The chemical problem at this site was how to cover a surface that mixes greasy and charged groups at close quarters. The target, a zinc ribbon domain-containing protein from Dubosiella newyorkensis, presented loops in which hydrophobic side chains lay among acids and bases, next to helices bearing tyrosines. An antibody Fv had to bury the nonpolar parts without stranding the polar ones. All structures and outcomes here came from computer prediction, and none was measured at the bench.

Target sequence: MDALLESKEIRYCECCGMLLEYSIMSKTNEGEIDSRYCQWCFDNGSFVYQDFEQMLSFLISNMPREGMDEEESRKYYSDYLRNLPYWRNK

Starting Fv: VH: EVQLVESGGGLVKPGGSLKLSCTASGFTFSKYPISWVRQTPEKRLEWVAFISGKGKETYYPDTVKGRFTISRDNAENTLYLQMSSLKSEDTAIYYCARPEFSIMDYWGLGTTLTVSS VL: DIQMTQSPSSLSASLGGRVTITCKASQDIDRSLAWYQHKPGKGPRLLIHYASSLEPGIPSRFSGSGSGRDYSFSISNLEPEDVATYYCLQTRTNYSFGAGTKLELK

The predicted pose of the binder on its target:
Amino acid sequence: MDALLESKEIRYCECCGMLLEYSIMSKTNEGEIDSRYCQWCFDNGSFVYQDFEQMLSFLISNMPREGMDEEESRKYYSDYLRNLPYWRNK
Amino acid sequence: EVQLVESGGGLVKPGGSLKLSCTASGFTFSKYPISWVRQTPEKRLEWVAFISGKGKETYYPDTVKGRFTISRDNAENTLYLQMSSLKSEDTAIYYCARPEFSIMDYWGLGTTLTVSS
Amino acid sequence: DIQMTQSPSSLSASLGGRVTITCKASQDIDRSLAWYQHKPGKGPRLLIHYASSLEPGIPSRFSGSGSGRDYSFSISNLEPEDVATYYCLQTRTNYSFGAGTKLELK
């Protein structure tokens, strides 16, 4: 039995911040579920986004915040992403 | 304007059942997970249920697992909490809250459940 | 489950003063912590996310800090509208709230 399915916990992607649903969790090089990242951020053993601005632009375009213009959203998401483990020291 | 409006609270005897609703507006409901959080009479906040945007994954703490069922109707922009085997410790104000990523940024005003003999 | 120990349970302070509230997690939550203000008859209001990041529209007299298991929240230049109950929330795994701190003005 898959232990992850039996013991579901709310977790968020350490690269993009989105909810880690079971179907979109990435896998390690050994094929095990990697509960740190989603498949959109970590694919085939490597990270898809190397450029902070690329990730930031994606979030601004696809996750607009209600009541914020683009500049306000950019400031908000930039701050949020910089706190995530993947981007924290990059 | 993002709005979340809870309803369906009331007075129920121990062992009873009740279904809460939360109606959402001002955003694309199906793209966001939603949570139920309650405030007890002792002013403690407790997370009690969480559902993914498409409704395929649901999450509960052990305190309510097996007694509470979260669901959503994305065509009606409505979130539900079906509660059964209610106990006095379930007495609380129940909020629905929309997370932005991990952060519950938008909350309703709550609906009150009282479980009493 | 991650338990959050919030201190103090209540405090009283003067207008224009400063208060500090702490939360300690039962394990490392890697700054996945938010601070909320809650007033009766309203939904909780998010003040700070990721330990130290101030939400848009929240005055800079609110601040947060911390890492690992230990986190602090401060309000300076206290105003009458700051009378509320304050909660920390960890979001590393599931959601766990601190027990709350009731703030009153003298």

Binder residues are marked HC (heavy chain) or LC (light chain), and unmarked residues are the target's. Numbering is sequential along each chain. A script chose the swaps, and each variant was built on and compared with the baseline, meaning the best design up to that point.

With HC F101S and LC N94F, association with the target was predicted to be strongly disfavored relative to the baseline. HC F101, in CDR-H3, had rested against G17, M18, Y77 and Y80, while LC N94, in CDR-L3, had hydrogen-bonded to the I10 backbone. The variant could not be placed reliably. Serine lacks the ring and phenylalanine lacks the amide, so either swap could have been responsible.

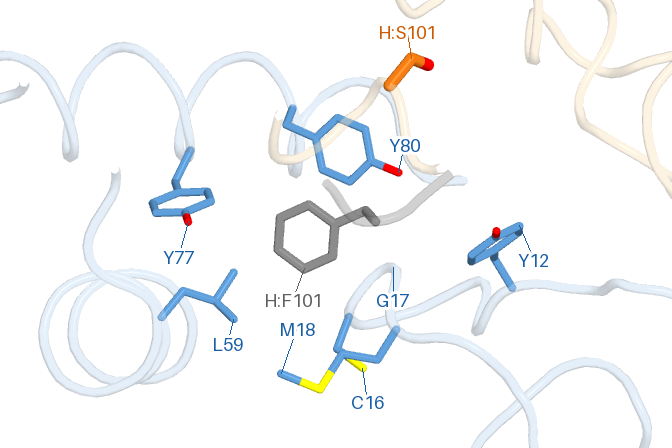
HC F101S overlaid on the baseline pose near G17, M18, Y77 and Y80, with the old side chain gray, the new one orange and target residues blue. These views use one predicted model apiece and draw its polar contacts as dashes; the description keeps to bonds found in a majority of the models.

HC F101Y alone decreased the predicted affinity. The tyrosine lay against Y76 and Y80, giving up G17, M18 and Y77, and the salt bridge from HC R98 to E66 disappeared. A buried hydroxyl needs a partner, and in this setting it apparently found none.

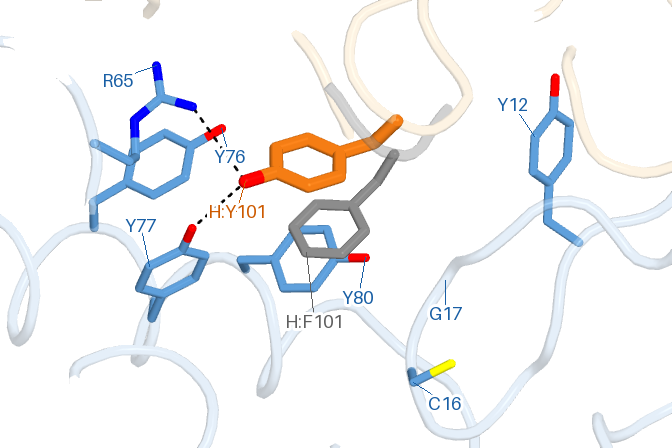
HC F101Y with G17, Y76, Y77 and Y80.

With HC Y32D and HC F50R, the modelled affinity fell sharply, and no dependable binding geometry emerged. HC Y32, in CDR-H1, had only grazed P64 and E66, whereas HC F50, in CDR-H2, had covered I10 and L19. An acid near E66 and a charge on that greasy pair were both plausible liabilities.

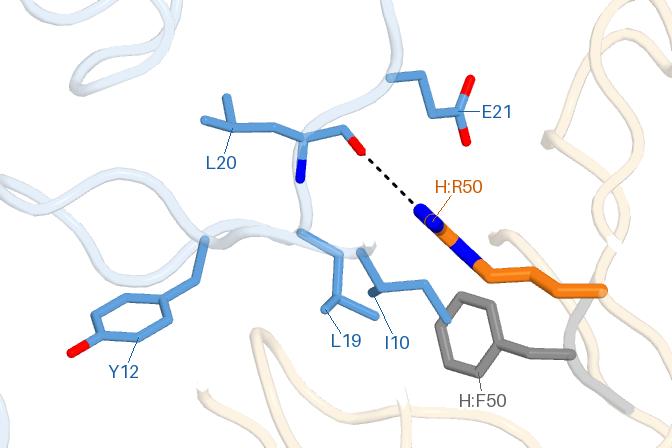
HC F50R with I10, Y12, L19 and E21.

Combining LC R92A with LC N94Y was strongly affinity-reducing in the prediction. The swaps removed the arginine that paired with E14 and the amide that bonded to the I10 backbone, and the model gave no trustworthy complex. As before, a ring at LC 94 had accompanied a large drop, though again with another swap present.

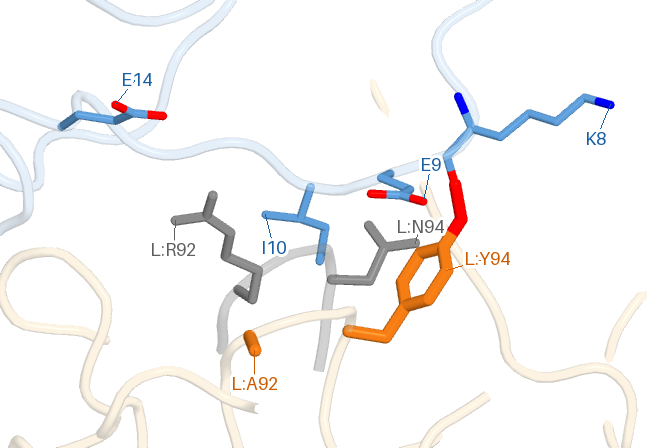
LC N94Y and LC R92A with K8, E9, I10 and E14.

The computed verdict on HC E57N, HC Y59L and LC H49L was reduced binding. In CDR-H2, HC N57 escaped the repulsion from E21 but lost the hydrogen bond to the Y22 backbone, while HC L59 still covered K8, E9 and I10. At framework position LC 49, leucine could not keep the bond to D79. LC E55 gained a salt bridge to R65 as HC R98 lost its own to E66, so the polar losses may have outweighed the gains.

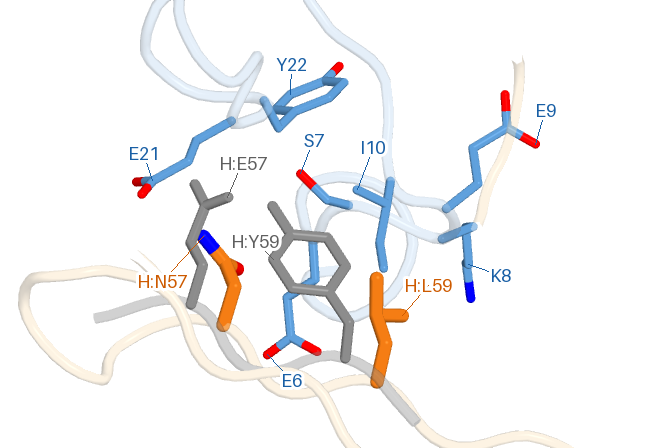
HC Y59L and HC E57N with K8, E9, I10, E21 and Y22.

When HC F101L and HC S102P were introduced, binding was predicted to weaken. The proline stayed against Y12, as the serine had, but the leucine retained only Y80 of the ring's partners, and HC R98 let go of E66. Hydrophobicity without the ring's reach was probably insufficient.

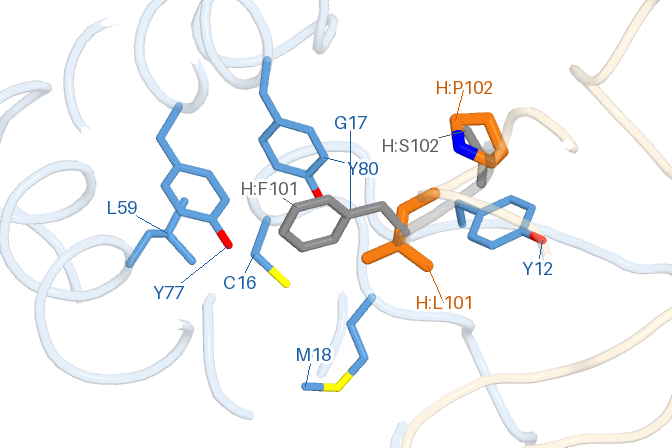
HC F101L and HC S102P with Y12, G17, M18, Y77 and Y80.

With LC R92Y, predicted association was on par with the baseline, so the swap was not kept. The salt bridge to E14 vanished and the tyrosine merely brushed I10 and R11, while HC I103 picked up Y80. The bridge looked dispensable, which cast more suspicion on LC N94Y in the earlier pair.

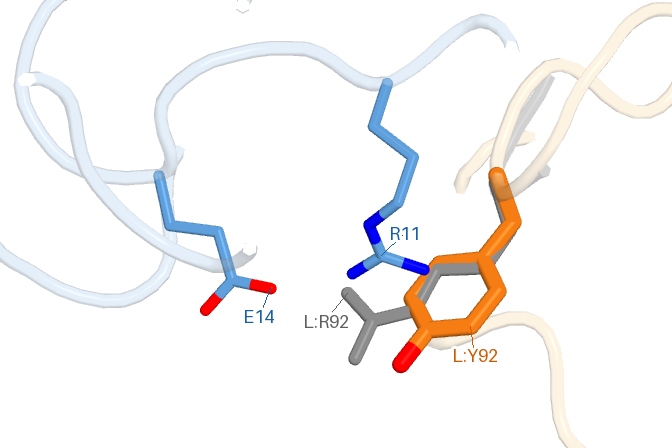
LC R92Y with R11 and E14.

Together, HC S52F, HC F101S and LC T93N greatly decreased the predicted affinity, leaving the binding mode unresolved. HC S52 had sat against E21 and LC T93 against E9. Losing the HC 101 ring was again a likely contributor, although a bulky phenylalanine beside E21 could also have hurt.

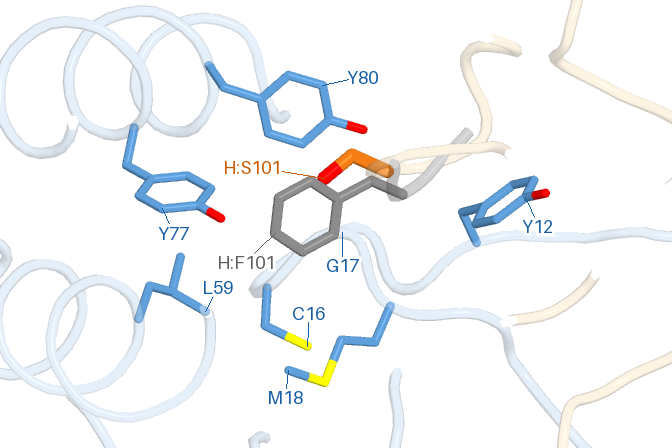
HC F101S overlaid on the baseline pose near G17, M18, Y77 and Y80.

With HC S52D, the computed affinity stayed about where it was, and the baseline stood. The swap put a negative charge beside E21, and HC E57 lost its bond to the Y22 backbone, while HC I103 gained contact with Y80. These contacts did not clearly explain the tolerance.

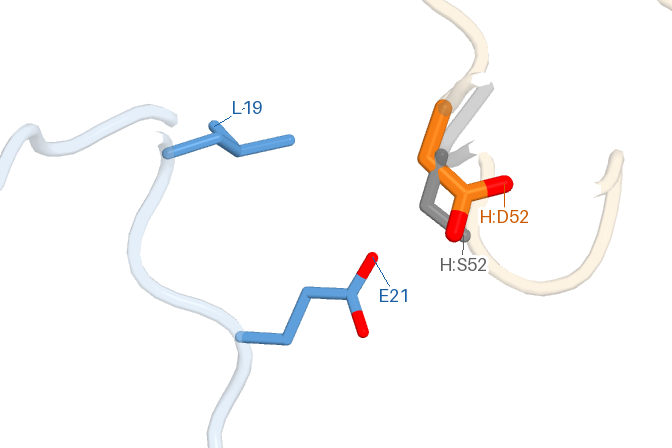
HC S52D with L19 and E21.

The pair HC Y32F and HC Y106W was affinity-neutral in the model and was not adopted. HC 32 went from grazing P64 and E66 to having no persistent contact, and HC 106, in CDR-H3, had none either way. There was probably little at stake at either position in this pose.

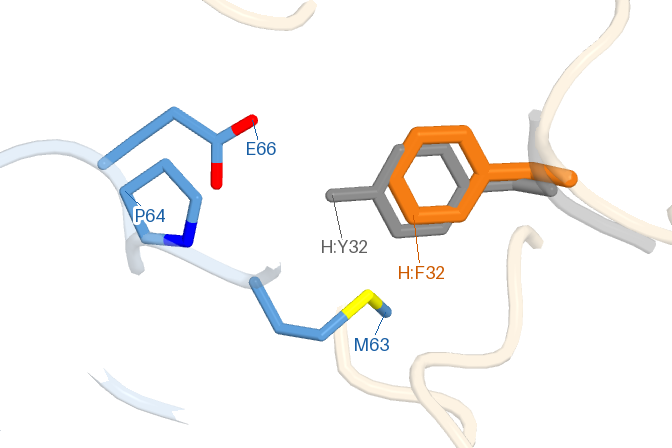
HC Y32F with M63, P64 and E66.

For HC Y59T, HC S102P and LC S53N, the predicted verdict was reduced binding. The short threonine kept K8 but lost E9 and I10. HC P102 made a backbone hydrogen bond to Y12, and LC N53, in CDR-L2, still bonded to D79 and N83. LC E55 gained R65 and Y76, while HC R98 lost E66. Uncovering I10 was a plausible cost, but was not tested alone.

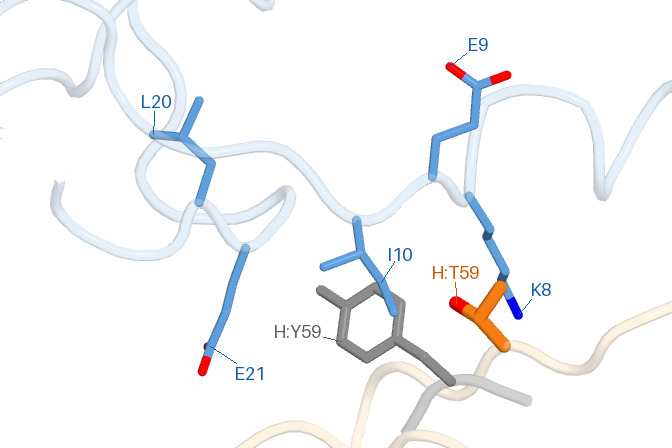
HC Y59T with K8, E9 and I10.

Introducing HC F50Y, LC R31G and LC Y95R was expected to weaken binding. HC Y50 held I10 but not L19, and LC G31, in CDR-L1, gave up the hydrogen bond to N83. LC R95 lost the tyrosine's bond to Y12 and its close fit against I10. LC Y50 also left Y80, so the damage may have been spread across the light chain.

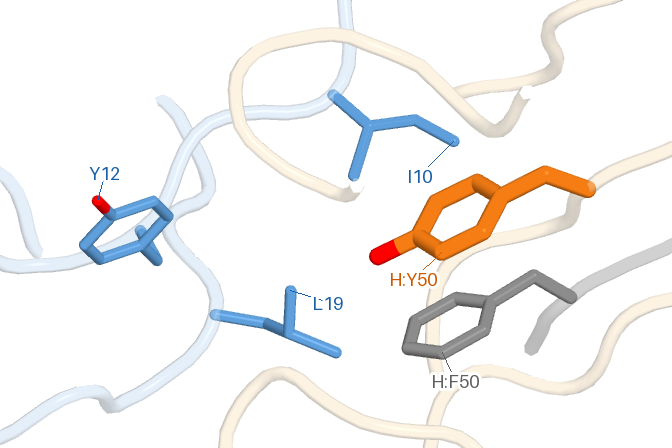
HC F50Y with I10, Y12 and L19.

With HC F27H and LC D30Q, modelled association roughly matched the baseline, and neither swap was retained. HC 27 lost contact with E66, and LC 30 traded its salt bridge to R88 for a backbone hydrogen bond. HC R98 also parted from E66, which suggested that losing this bridge did not by itself explain the earlier declines.

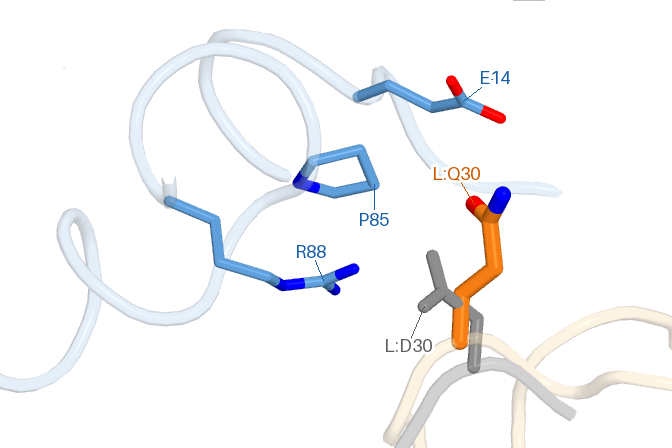
LC D30Q with E14, P85 and R88.

HC E100H increased the predicted affinity and became the baseline. The glutamate, in CDR-H3, had formed a salt bridge with R65. Histidine stayed against R65, added M63 and hydrogen-bonded to Y77, while LC E55 paired with R65 and HC K31 reached the N62 backbone. A polar ring seemed to suit this spot because it could pack and hydrogen-bond at once, leaving the charge to be met elsewhere.

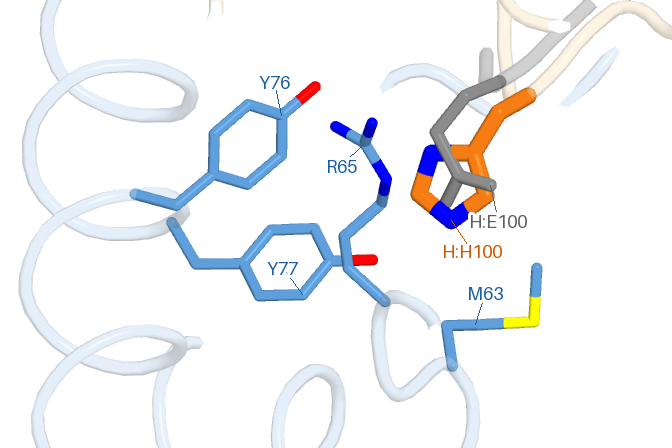
HC E100H with M63, R65 and Y77.

With HC Y32H, HC F101Y and LC T93I added, the computed affinity rose, and all three were carried forward. HC 32 stayed against M63, a contact present in the new baseline, and LC I93 replaced a hydrogen bond to R11 with packing. HC Y101 kept G17, M18, M63, Y77 and Y80, added L59, and hydrogen-bonded to N62 and the L59 backbone. The same swap had cost predicted affinity earlier. Perhaps HC H100 now positioned the loop so that the hydroxyl found partners, though the gain belonged to the trio.

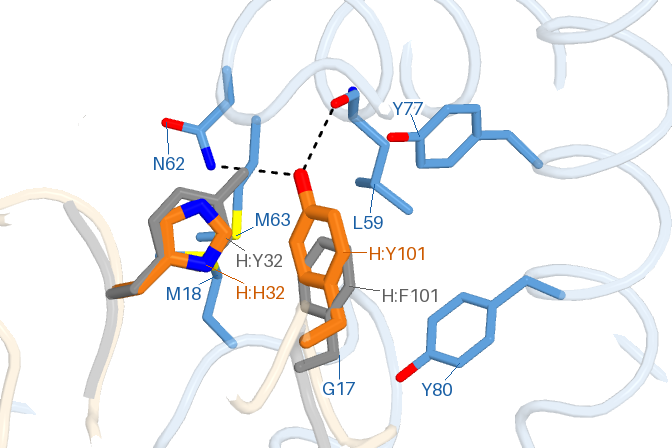
HC F101Y and HC Y32H with G17, M18, L59, N62, M63, Y77 and Y80.

The combination of HC H32Y, HC H100D and HC Y101M was predicted to be affinity-reducing. HC Y32 still touched M63. HC D100 paired with R65 and kept the bond to Y77 but lost the histidine's packing, while HC M101 lost M18, M63 and the hydroxyl's bonds. A salt bridge and a flexible chain apparently could not replace the rings.

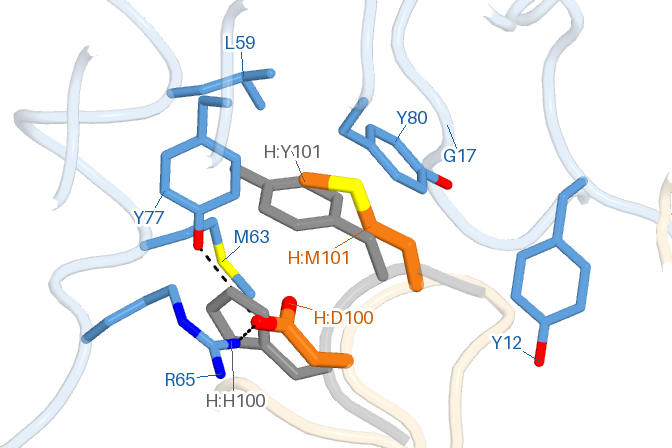
HC Y101M and HC H100D with G17, L59, M63, R65, Y77 and Y80.

The modelled verdict on HC F50V and LC T91F was improved binding, and both entered the baseline. The valine kept I10 but lost L19, and LC 91, in CDR-L3, only skimmed Y12 before and after. The gains lay elsewhere: HC E57 bonded to the S23 backbone, HC S102 made a backbone-to-backbone bond with G17, and LC Y95 returned to I10. The pair may have let the neighboring loops settle more closely.

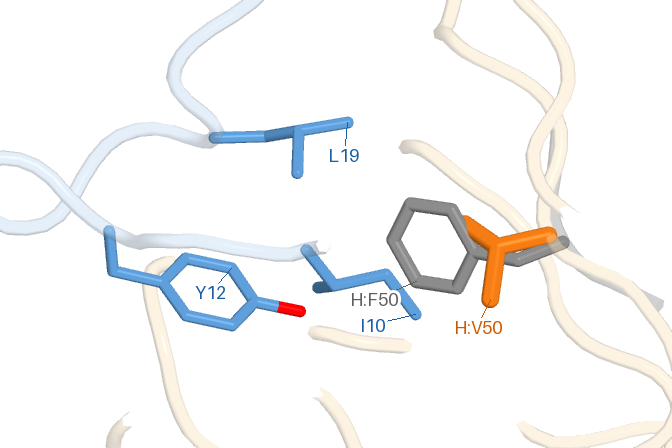
HC F50V with I10, Y12 and L19.

When HC Y59G was introduced, binding was predicted to weaken, so the baseline stood. The tyrosine had spanned K8, E9, I10 and L19, whereas glycine scarcely reached I10. LC Y95 also lost I10, and HC H100 lost its packing against Y77. This single swap supported a need for bulk at HC 59, consistent with the threonine variant.

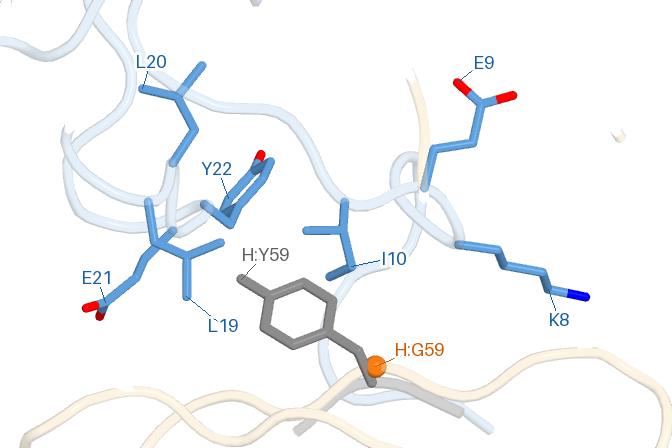
HC Y59G with K8, E9, I10 and L19.

The best design overall carried HC Y32H, HC F50V, HC E100H, HC F101Y, LC T91F and LC T93I. It was predicted to bind far better than the starting Fv, with a confidently modelled interface.

Final Fv: VH: EVQLVESGGGLVKPGGSLKLSCTASGFTFSKHPISWVRQTPEKRLEWVAVISGKGKETYYPDTVKGRFTISRDNAENTLYLQMSSLKSEDTAIYYCARPHYSIMDYWGLGTTLTVSS VL: DIQMTQSPSSLSASLGGRVTITCKASQDIDRSLAWYQHKPGKGPRLLIHYASSLEPGIPSRFSGSGSGRDYSFSISNLEPEDVATYYCLQFRINYSFGAGTKLELK

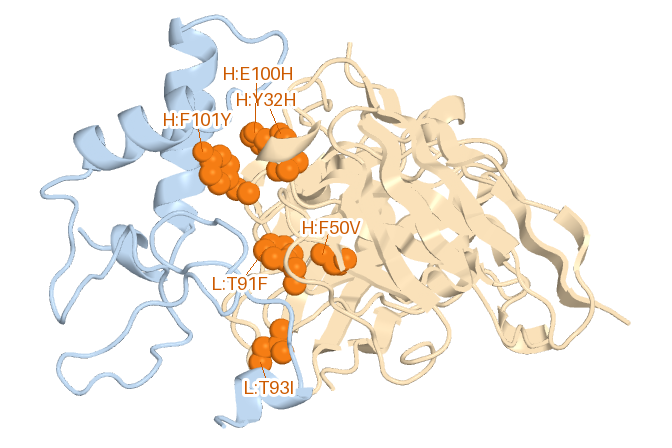
The whole final complex, with the target pale blue, the binder pale orange and side chains that differ from the start as orange spheres.

Above all, the predictions favored rings in CDR-H3. HC 101 did best as an aromatic residue spanning G17, M18, Y77 and Y80, with tyrosine suitable where its hydroxyl could reach L59 and N62. Beside it, histidine at HC 100 was preferred to an acid for engaging M63, R65 and Y77, with HC D105 and LC E55 balancing R65.

Around I10, the models favored a large side chain at HC 59, a nonpolar one at HC 50, where valine sufficed, and retention of LC N94 and LC Y95 for their hydrogen bonds to I10 and Y12. LC H49, LC Y50 and LC S53 supplied the polar and aromatic match to D79, Y80 and N83, though none was tested alone. The salt bridges to E14, E66 and R88 appeared negotiable.

The predictions argued against stripping the side chain from HC 59. On evidence from combined swaps only, they also argued against a nonaromatic residue at HC 101, a ring at LC 94, and arginine at HC 50 or LC 95, next to the greasy I10 and L19.